Side-chain changes in a nanobody against a GIY-YIG domain-containing protein

The target is a GIY-YIG domain-containing protein from Bacteria candidate phyla.

Target sequence: MYNIYVLISLSDFRLYIGISEDVDKRLNQHNSGYVLATKNRRPFKLLYYECYSELSDAKRREKYLKGGKGHNELKIQIQDALIKNNYKFI

Starting nanobody, numbered sequentially along the chain: EVQLVESGGGLVQPGGSLTLSCAASGFTLGHYLSAWYRQAPGKKRELVAGVLAMDRKFYMDSVKGRFTISRDNAKNSVYLQMNSLRAEDTAVYYCAAIALRLDGNNYWGQGTLVTVSS

Predicted starting complex, target first:
């Protein structure tokens, strides 16, 4: 199973979107400093994930969520979680 | 009754030291990311240091080697030892307990002022 996951940085209060087969393990990798792209944005909190049986469907979803329309739809979909965690709605 | 209560702030000269303390009640601190944040006047709140549930520690670059975070699970408390203080360390310091999983609550203290001035 392939998960699209959405993290918020508790340092800059911005999002990170990724794919993993094990979201808990991946979150621990981010917070342990093993992921170069996110090392300086630690710590991270998991806000949302969705699961797909096929990697190609997960990748299509990830691409959509990283685009402008998909990103804006995500912000509406999880707005209460974003507000609770001080997301910067700039 | 969930509380985080900071103490130990005050006025200190440059090069001096302070120890901040944060006592948690109403929950077990060791199950959370325990962290110190700070906010200087006119600036955004920033992470200073944190300790994960498995005692992995991390620090912002500007405080590495000067500040040390520690947690005492028996006292349900987290500490920040601040050495070699500089004027730019002047801020309100906040204790936080952050749930890193879905639907977890975040808890914040009221803050303690640290002033580094001659």
């Amino acid at each position: 199973m392939y998960n699209i996951y959405v993290l918020i940085s508790l340092s800059d209060f911005r999002l990170y979107i990724g794919i993993s087969e094990d979201v808990d393990k991946r979150l621990n990798q981010h917070n342990s400093g093993y992921v170069l792209a996110t090392k300086n944005r630690r710590p991270f909190k998991l806000l949302y994930y969705e699961c797909y049986s096929e990697l190609s469907d997960a990748k299509r979803r990830e691409k959509y969520l990283k685009g402008g329309k998909g990103h804006n739809e995500l912000k509406i979909q999880i707005q209460d979680a974003l507000i609770k965690n001080n997301y910067k709605f700039i | 009754e969930v509380q985080l209560v900071e103490s130990g702030g005050g006025l200190v000269q440059p090069g001096g030291s302070l120890t901040l303390s944060c006592a948690a009640s109403g929950f077990t601190l060791g199950h959370y990311l325990s962290a110190w944040y700070r906010q200087a006047p006119g600036k955004k709140r920033e992470l200073v240091a944190g300790v994960l549930a498995m005692d992995r520690k991390f620090y912002m670059d500007s405080v590495k080697g000067r500040f040390t975070i520690s947690r005492d699970n028996a006292k349900n408390s987290v500490y920040l030892q601040m050495n070699s203080l500089r004027a730019e360390d002047t801020a309100v310091y906040y204790c936080a307990a952050i749930a890193l999983r879905l639907d977890g609550n975040n808890y914040w203290g009221q803050g303690t002022l640290v002033t580094v001035s001659s």

All structures described here are models of the complex, and all outcomes are predictions drawn from them, not measurements.

The first trial makes the change Arg101→Tyr in the binder's CDR3, and predicted affinity is essentially unchanged. Arginine forms a salt bridge with target Asp24, whereas tyrosine rests against target Leu27 in the same helix. The nonpolar contact may make up for the lost ion pair, but it brings no advantage, and the starting design remains the current lead.

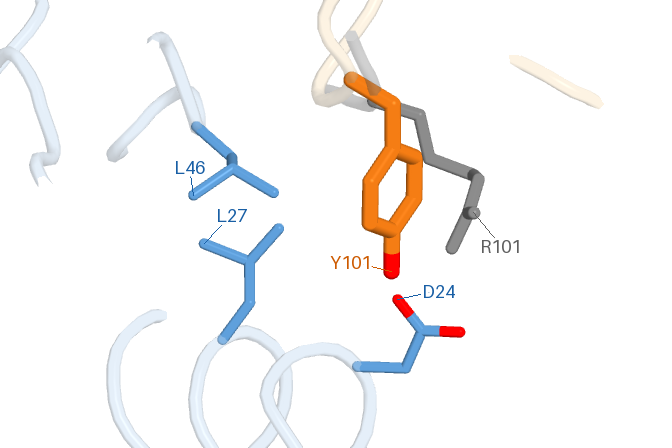
Arg101→Tyr, with the old side chain in gray, the new one in orange, and target Asp24, Leu27 and Leu46 in blue. These views use one predicted model apiece and draw its polar contacts as dashes; the text follows the consensus of the predictions, so the two can differ.

With Phe58→His in CDR2, the design ranks about level with the current lead. Phenylalanine lies against Arg42 and Pro43 in a target loop. Histidine still touches Arg42 and hydrogen-bonds to its backbone, but lets go of Pro43. Hydrogen bonds from binder Arg56 to target Tyr34 and from binder Asn105 to target Lys84 also disappear. The phenylalanine is retained.

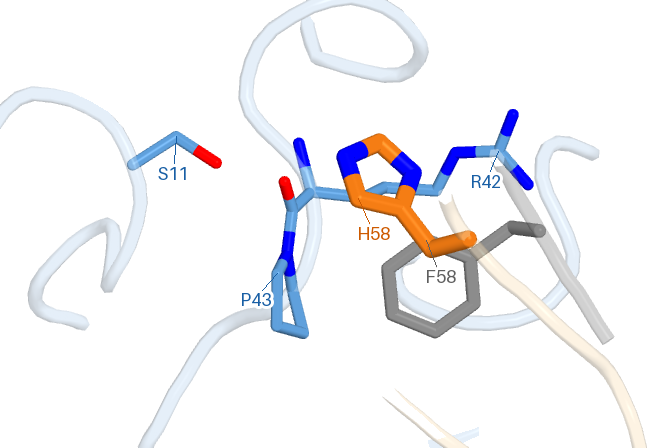
Phe58→His beside target Ser11, Arg42 and Pro43.

Asn105→Arg, in CDR3, produces neither a predicted gain nor a loss. The asparagine hydrogen-bonds to target Lys84, while the arginine cannot be placed reliably in the model. The original bond therefore seems to contribute little, and the change is not adopted.

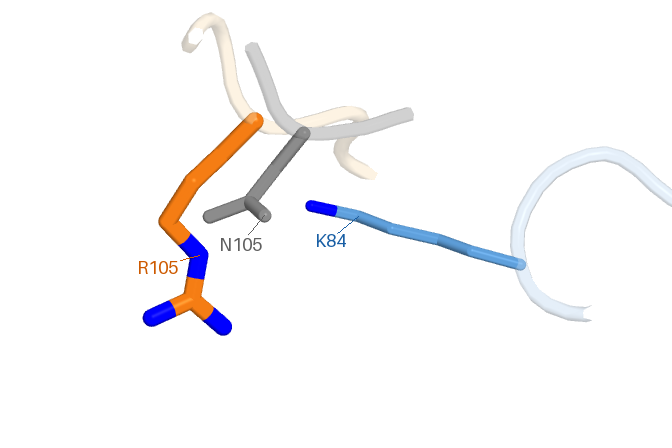
Asn105→Arg near target Lys84.

The change His31→Thr is made in CDR1, and predicted affinity increases. Neither residue holds a consistent contact with the target. Elsewhere, binder Arg56 loses its hydrogen bond to target Tyr34 and binder Phe58 parts from target Pro43, so the contacts do not explain the gain. This variant becomes the current lead.

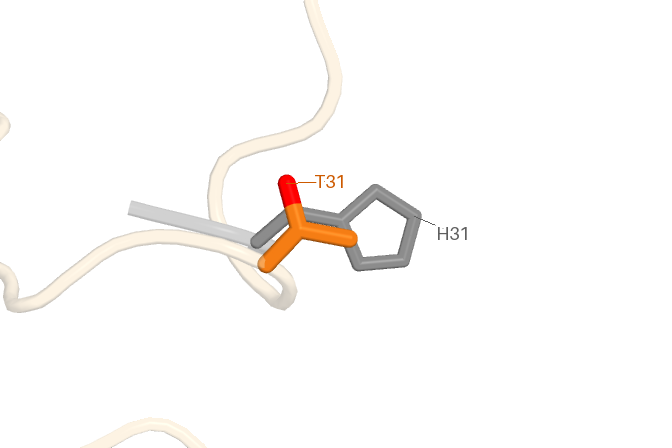
His31→Thr, with no target residue near enough to be drawn.

The variant carrying Arg56→Ile in CDR2 is expected to be a stronger binder. Arginine both touches target Ser32 and hydrogen-bonds to it. Isoleucine keeps only the packing, and binder Phe58 regains target Pro43. A compact nonpolar side chain may fit here at less cost than a long, charged one that must be ordered and partly stripped of water. Ile56 is carried forward.

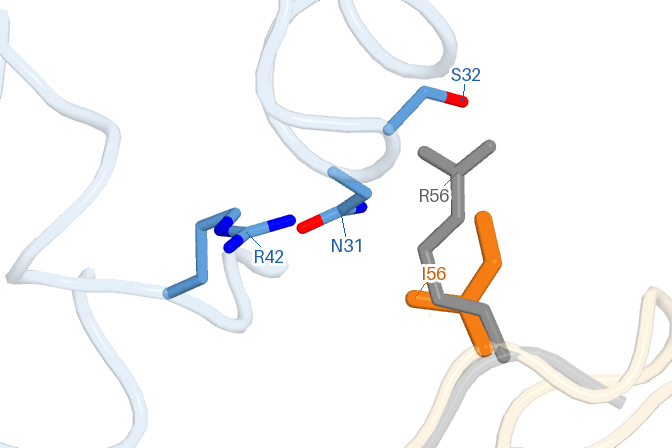
Arg56→Ile with target Asn31, Ser32 and Arg42, the old binder superimposed on the new pose.

The paired CDR3 change Ile98→Arg/Leu102→Asn gives a large predicted loss. In the current lead, Ile98 meets target Leu10, and Leu102 covers the target strand residues Leu46, Leu47 and Tyr49. Neither replacement settles into a well-defined position. Putting charged or polar groups against these hydrophobic surfaces is the likely cause, although the trial cannot divide the cost between the two changes. Both are discarded.

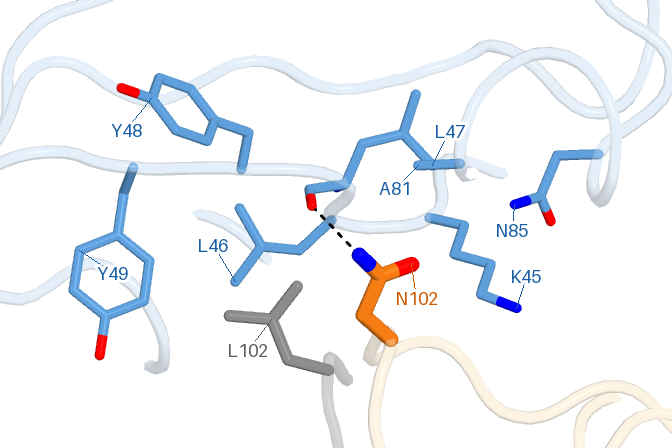
Leu102→Asn, one change of the pair, with target Lys45 through Tyr49, Ala81 and Asn85.

Leu33→Phe, in CDR1, is superior by the score. Leucine reaches only target Pro43, while the larger ring spans both Pro43 and Leu10. In the binder's framework, Tyr37 gains contact with target Phe13 and Leu47 gives up target Pro43. The ring probably fills the space between the target's nonpolar loop residues more completely, and Phe33 joins the current lead.

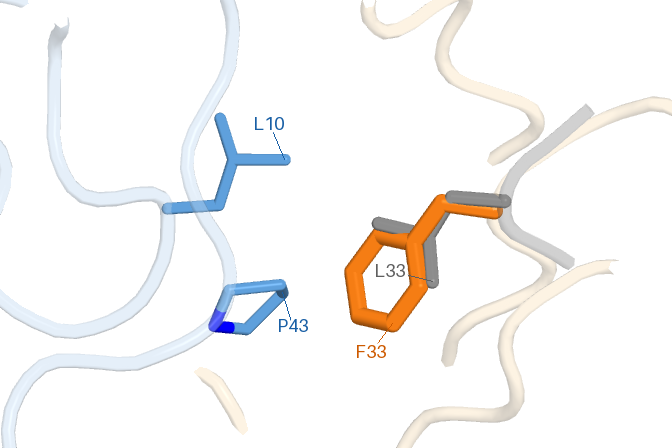
Leu33→Phe with target Leu10 and Pro43.

After Leu100→Gln in CDR3, predicted affinity holds steady. Leucine lies along target Lys45, and its backbone hydrogen-bonds to that of target Leu46. Glutamine only grazes target Leu10 and Phe44. Binder Ile56 also leaves target Ser32, and the salt bridge from binder Arg101 to target Asp24 opens. New packing may compensate, as binder Lys44, Arg45 and Leu52 meet target Ile90, Phe89 and Pro43, respectively. The current lead keeps its leucine.

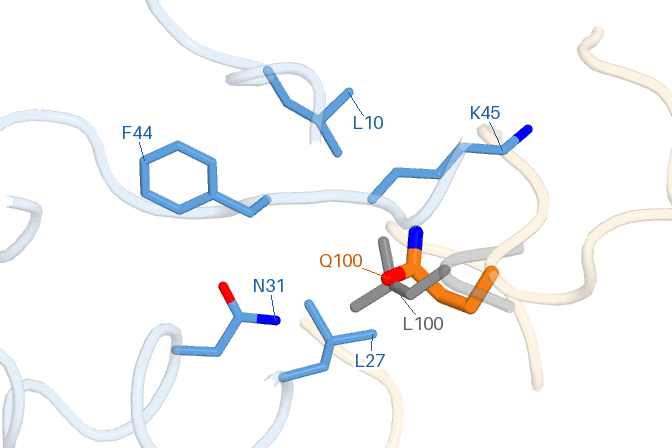
Leu100→Gln among target Leu10, Leu27, Asn31, Phe44 and Lys45.

At the same position, Leu100→Asp ranks worse than the current lead. Aspartate gives up the leucine's contacts with target Lys45 and Leu46 and finds no lasting partner. Binder Ile56 and Arg101 lose their contacts as they do with glutamine, while binder Gly104 and Asn106 gain hydrogen bonds to target Lys84. Since neutral glutamine is tolerated, the penalty plausibly comes from a short, unpaired acid in partly nonpolar surroundings. The change is dropped.

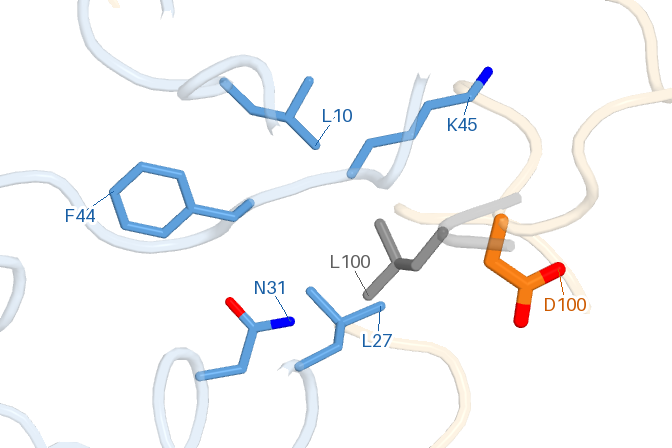
Leu100→Asp among target Leu10, Leu27, Asn31, Phe44 and Lys45.

The neighbouring CDR3 change Ala99→Gly brings a predicted gain. Both residues hydrogen-bond to target Lys45 through the backbone. With glycine, the backbone of binder Gly104 also bonds to that lysine, although binder Arg101 loses its salt bridge to target Asp24. Removing the methyl group may let the loop settle more comfortably around the lysine. Gly99 is taken into the current lead.

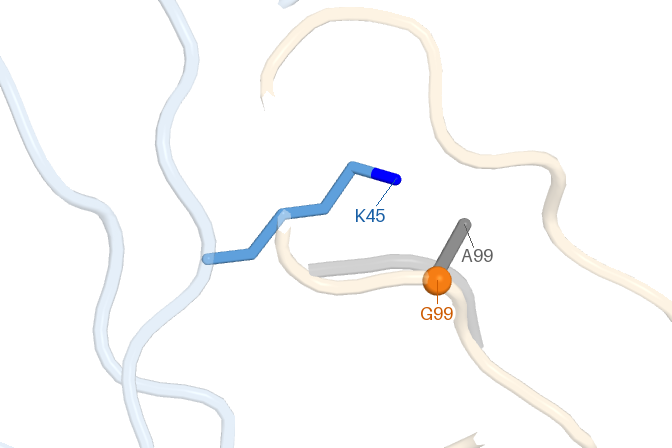
Ala99→Gly next to target Lys45.

When Ile56→Tyr is introduced in CDR2, predicted affinity decreases. Isoleucine sits against target Ser32, whereas tyrosine lies on target Arg42 and hydrogen-bonds to it. Both tyrosine and the original arginine offer a hydrogen bond yet rank below isoleucine, which suggests that compact fit matters more here than polar bonding. Ile56 stays.

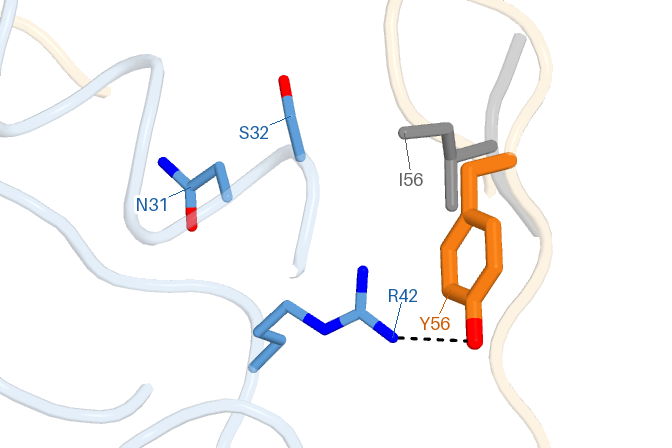
Ile56→Tyr with target Asn31, Ser32 and Arg42.

A design with Leu102→Lys in CDR3 is expected to be a weaker binder. Lysine still reaches target Leu46 and Tyr49 but misses Leu47. Gains elsewhere do not offset this: binder Lys44 touches target Lys88, binder Arg101 recovers its salt bridge, and binder Asn106 bonds to the backbone of target Lys84. The lysine's methylene groups can partly imitate leucine, but its charge probably suits the hydrophobic patch poorly. Leu102 is retained.

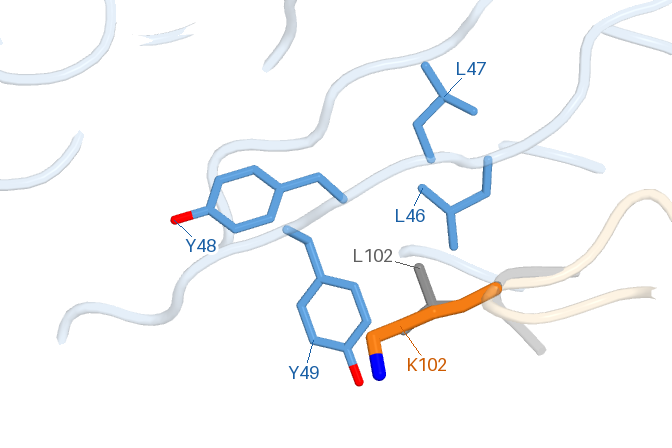
Leu102→Lys against target Leu46, Leu47, Tyr48 and Tyr49.

Phe58→Tyr, in CDR2, is inferior by the score. Where phenylalanine rests on target Arg42 and Pro43, tyrosine merely brushes Arg42, and the return of the salt bridge at binder Arg101 does not make up the difference. Because the smaller, polar histidine is tolerated in an earlier background, the trouble seems to be the length added by the hydroxyl more than polarity itself. The current lead is unchanged.

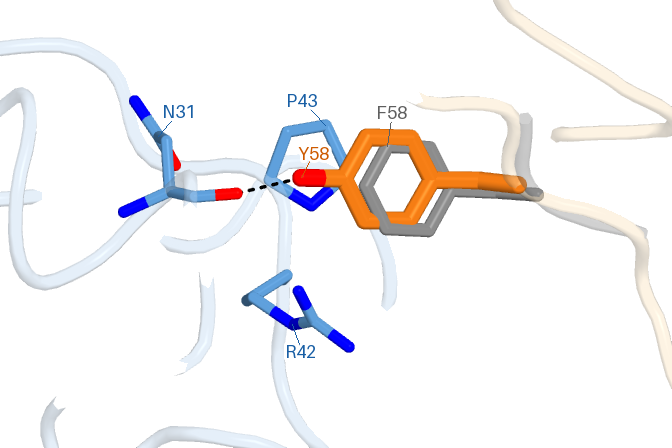
Phe58→Tyr with target Asn31, Arg42 and Pro43.

Phe58→Ile, at the same site, leaves predicted affinity about where it is. Isoleucine preserves the packing against target Arg42 and Pro43, while binder Arg101 pairs with target Asp24 and binder Asn106 bonds to the backbone of target Lys84. An aromatic ring is apparently not required, but with nothing gained, Phe58 remains.

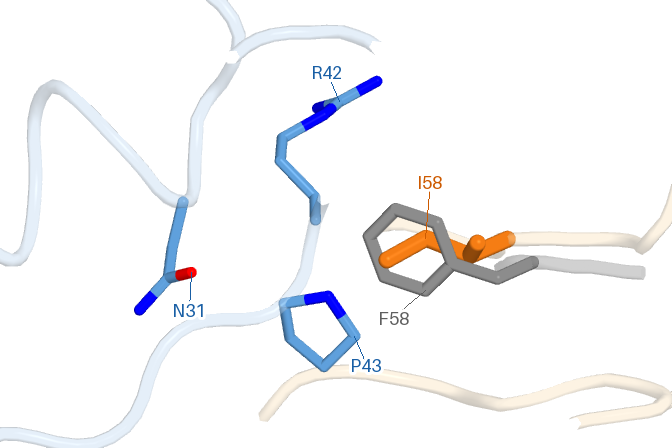
Phe58→Ile with target Asn31, Arg42 and Pro43.

Met54→Asp/Asp103→Gly alters CDR2 and CDR3 together, and the design ranks better. Methionine skims target Asn28 and Ser32, and the aspartate replacing it has no persistent contact. At binder position 103, an aspartate with no steady partner gives way to a glycine that just reaches target Lys84. Binder Arg101 regains its salt bridge, and binder Asn106 bonds to the Lys84 backbone, but both contacts also appear in variants that do not improve. The cause is thus unclear, and neither change can be credited alone. Both enter the current lead.

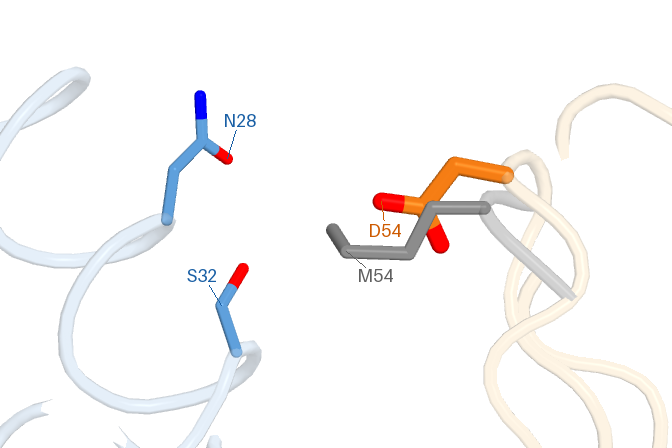
Met54→Asp, one change of the pair, near target Asn28 and Ser32.

The CDR3 change Leu100→Ile is about equal to the current lead by the score. Isoleucine maintains the contact with target Lys45 and the backbone hydrogen bond to target Leu46, and it also reaches target Leu27. Binder Leu52 picks up target Pro43 as well. The added packing yields no evident benefit, so Leu100 is kept.

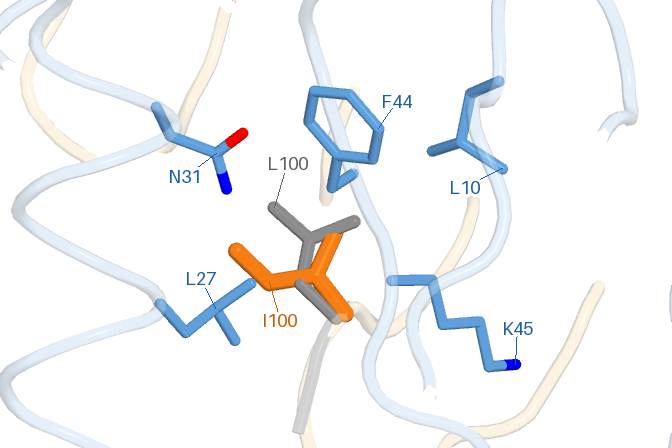
Leu100→Ile among target Leu10, Leu27, Asn31, Phe44 and Lys45.

In CDR1, Phe33→Val results in a predicted loss. The ring bridges target Leu10 and Pro43, but valine makes only glancing contact with Pro43. Leucine also ranks below phenylalanine here, so hydrophobic character alone appears insufficient without the reach to cover both residues. Phe33 stays in place.

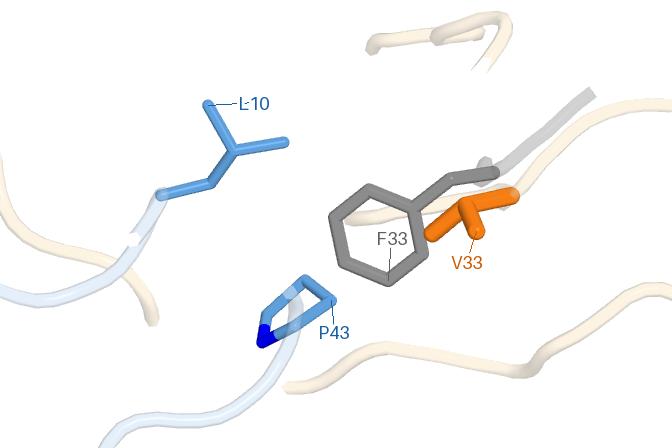
Phe33→Val with target Leu10 and Pro43.

With Leu102→Phe in CDR3, there is no clear change in predicted affinity. Phenylalanine covers target Leu46, Leu47 and Tyr49, as leucine does, and extends to Tyr48. The patch seems to accept either nonpolar shape without rewarding the larger one, and the leucine is retained.

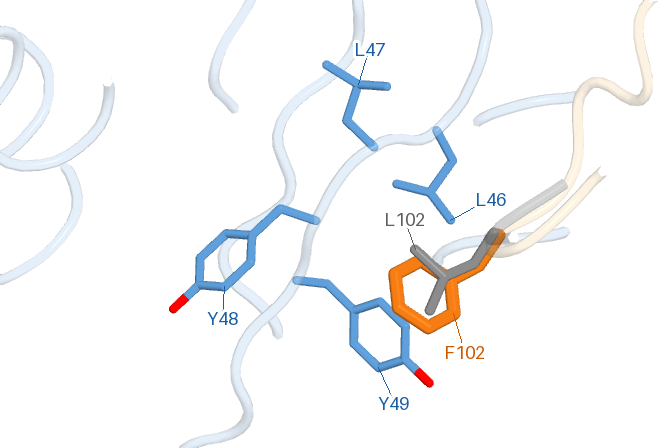
Leu102→Phe against target Leu46, Leu47, Tyr48 and Tyr49.

The best design of the series carries His31→Thr/Leu33→Phe/Met54→Asp/Arg56→Ile/Ala99→Gly/Asp103→Gly. It is expected to be a far stronger binder than the starting nanobody, and its interface is modelled with confidence.

Final sequence: EVQLVESGGGLVQPGGSLTLSCAASGFTLGTYFSAWYRQAPGKKRELVAGVLADDIKFYMDSVKGRFTISRDNAKNSVYLQMNSLRAEDTAVYYCAAIGLRLGGNNYWGQGTLVTVSS

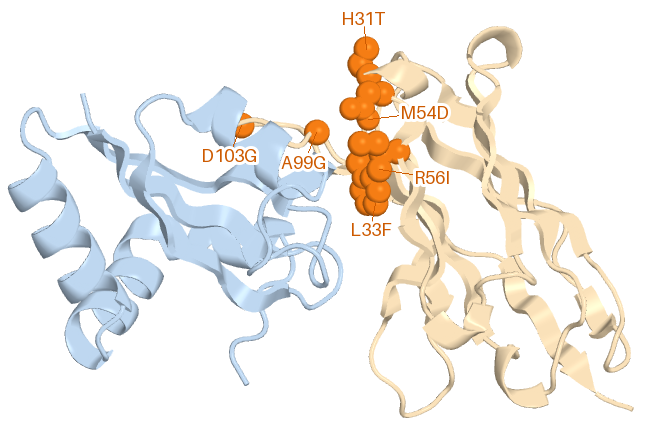
The whole final complex, with the target in pale blue, the binder in pale orange and the side chains that differ from the start as orange spheres.

Against this target, the predictions favor nonpolar packing arranged around a hydrogen-bonded CDR3. Binder Phe33 and Ile98 share target Leu10, and Phe33 and Phe58 share target Pro43. Position 33 does best with a large ring, while position 58 accepts phenylalanine, isoleucine or, in the starting background, histidine. Position 102 needs a hydrophobe such as leucine or phenylalanine over target Leu46, Leu47 and Tyr49, and position 56 prefers compact isoleucine beside target Ser32.

The polar part of the modelled interface relies largely on the binder's main chain. Gly99, which is preferred to alanine, and Gly104 bond to target Lys45, and Leu100 pairs with the backbone of target Leu46. Binder Asn106 adds bonds to target Lys45, Lys84 and Asn85, while the salt bridge from binder Arg101 appears dispensable. Thr31 and the Asp54/Gly103 pair are also favored in the binder, for reasons the contacts leave open.

The predictions argue against smaller side chains at binder position 33, arginine or tyrosine at 56, tyrosine at 58, aspartate at 100 and lysine at 102. They argue most strongly against replacing the hydrophobic residues at 98 and 102 together with charged or polar ones.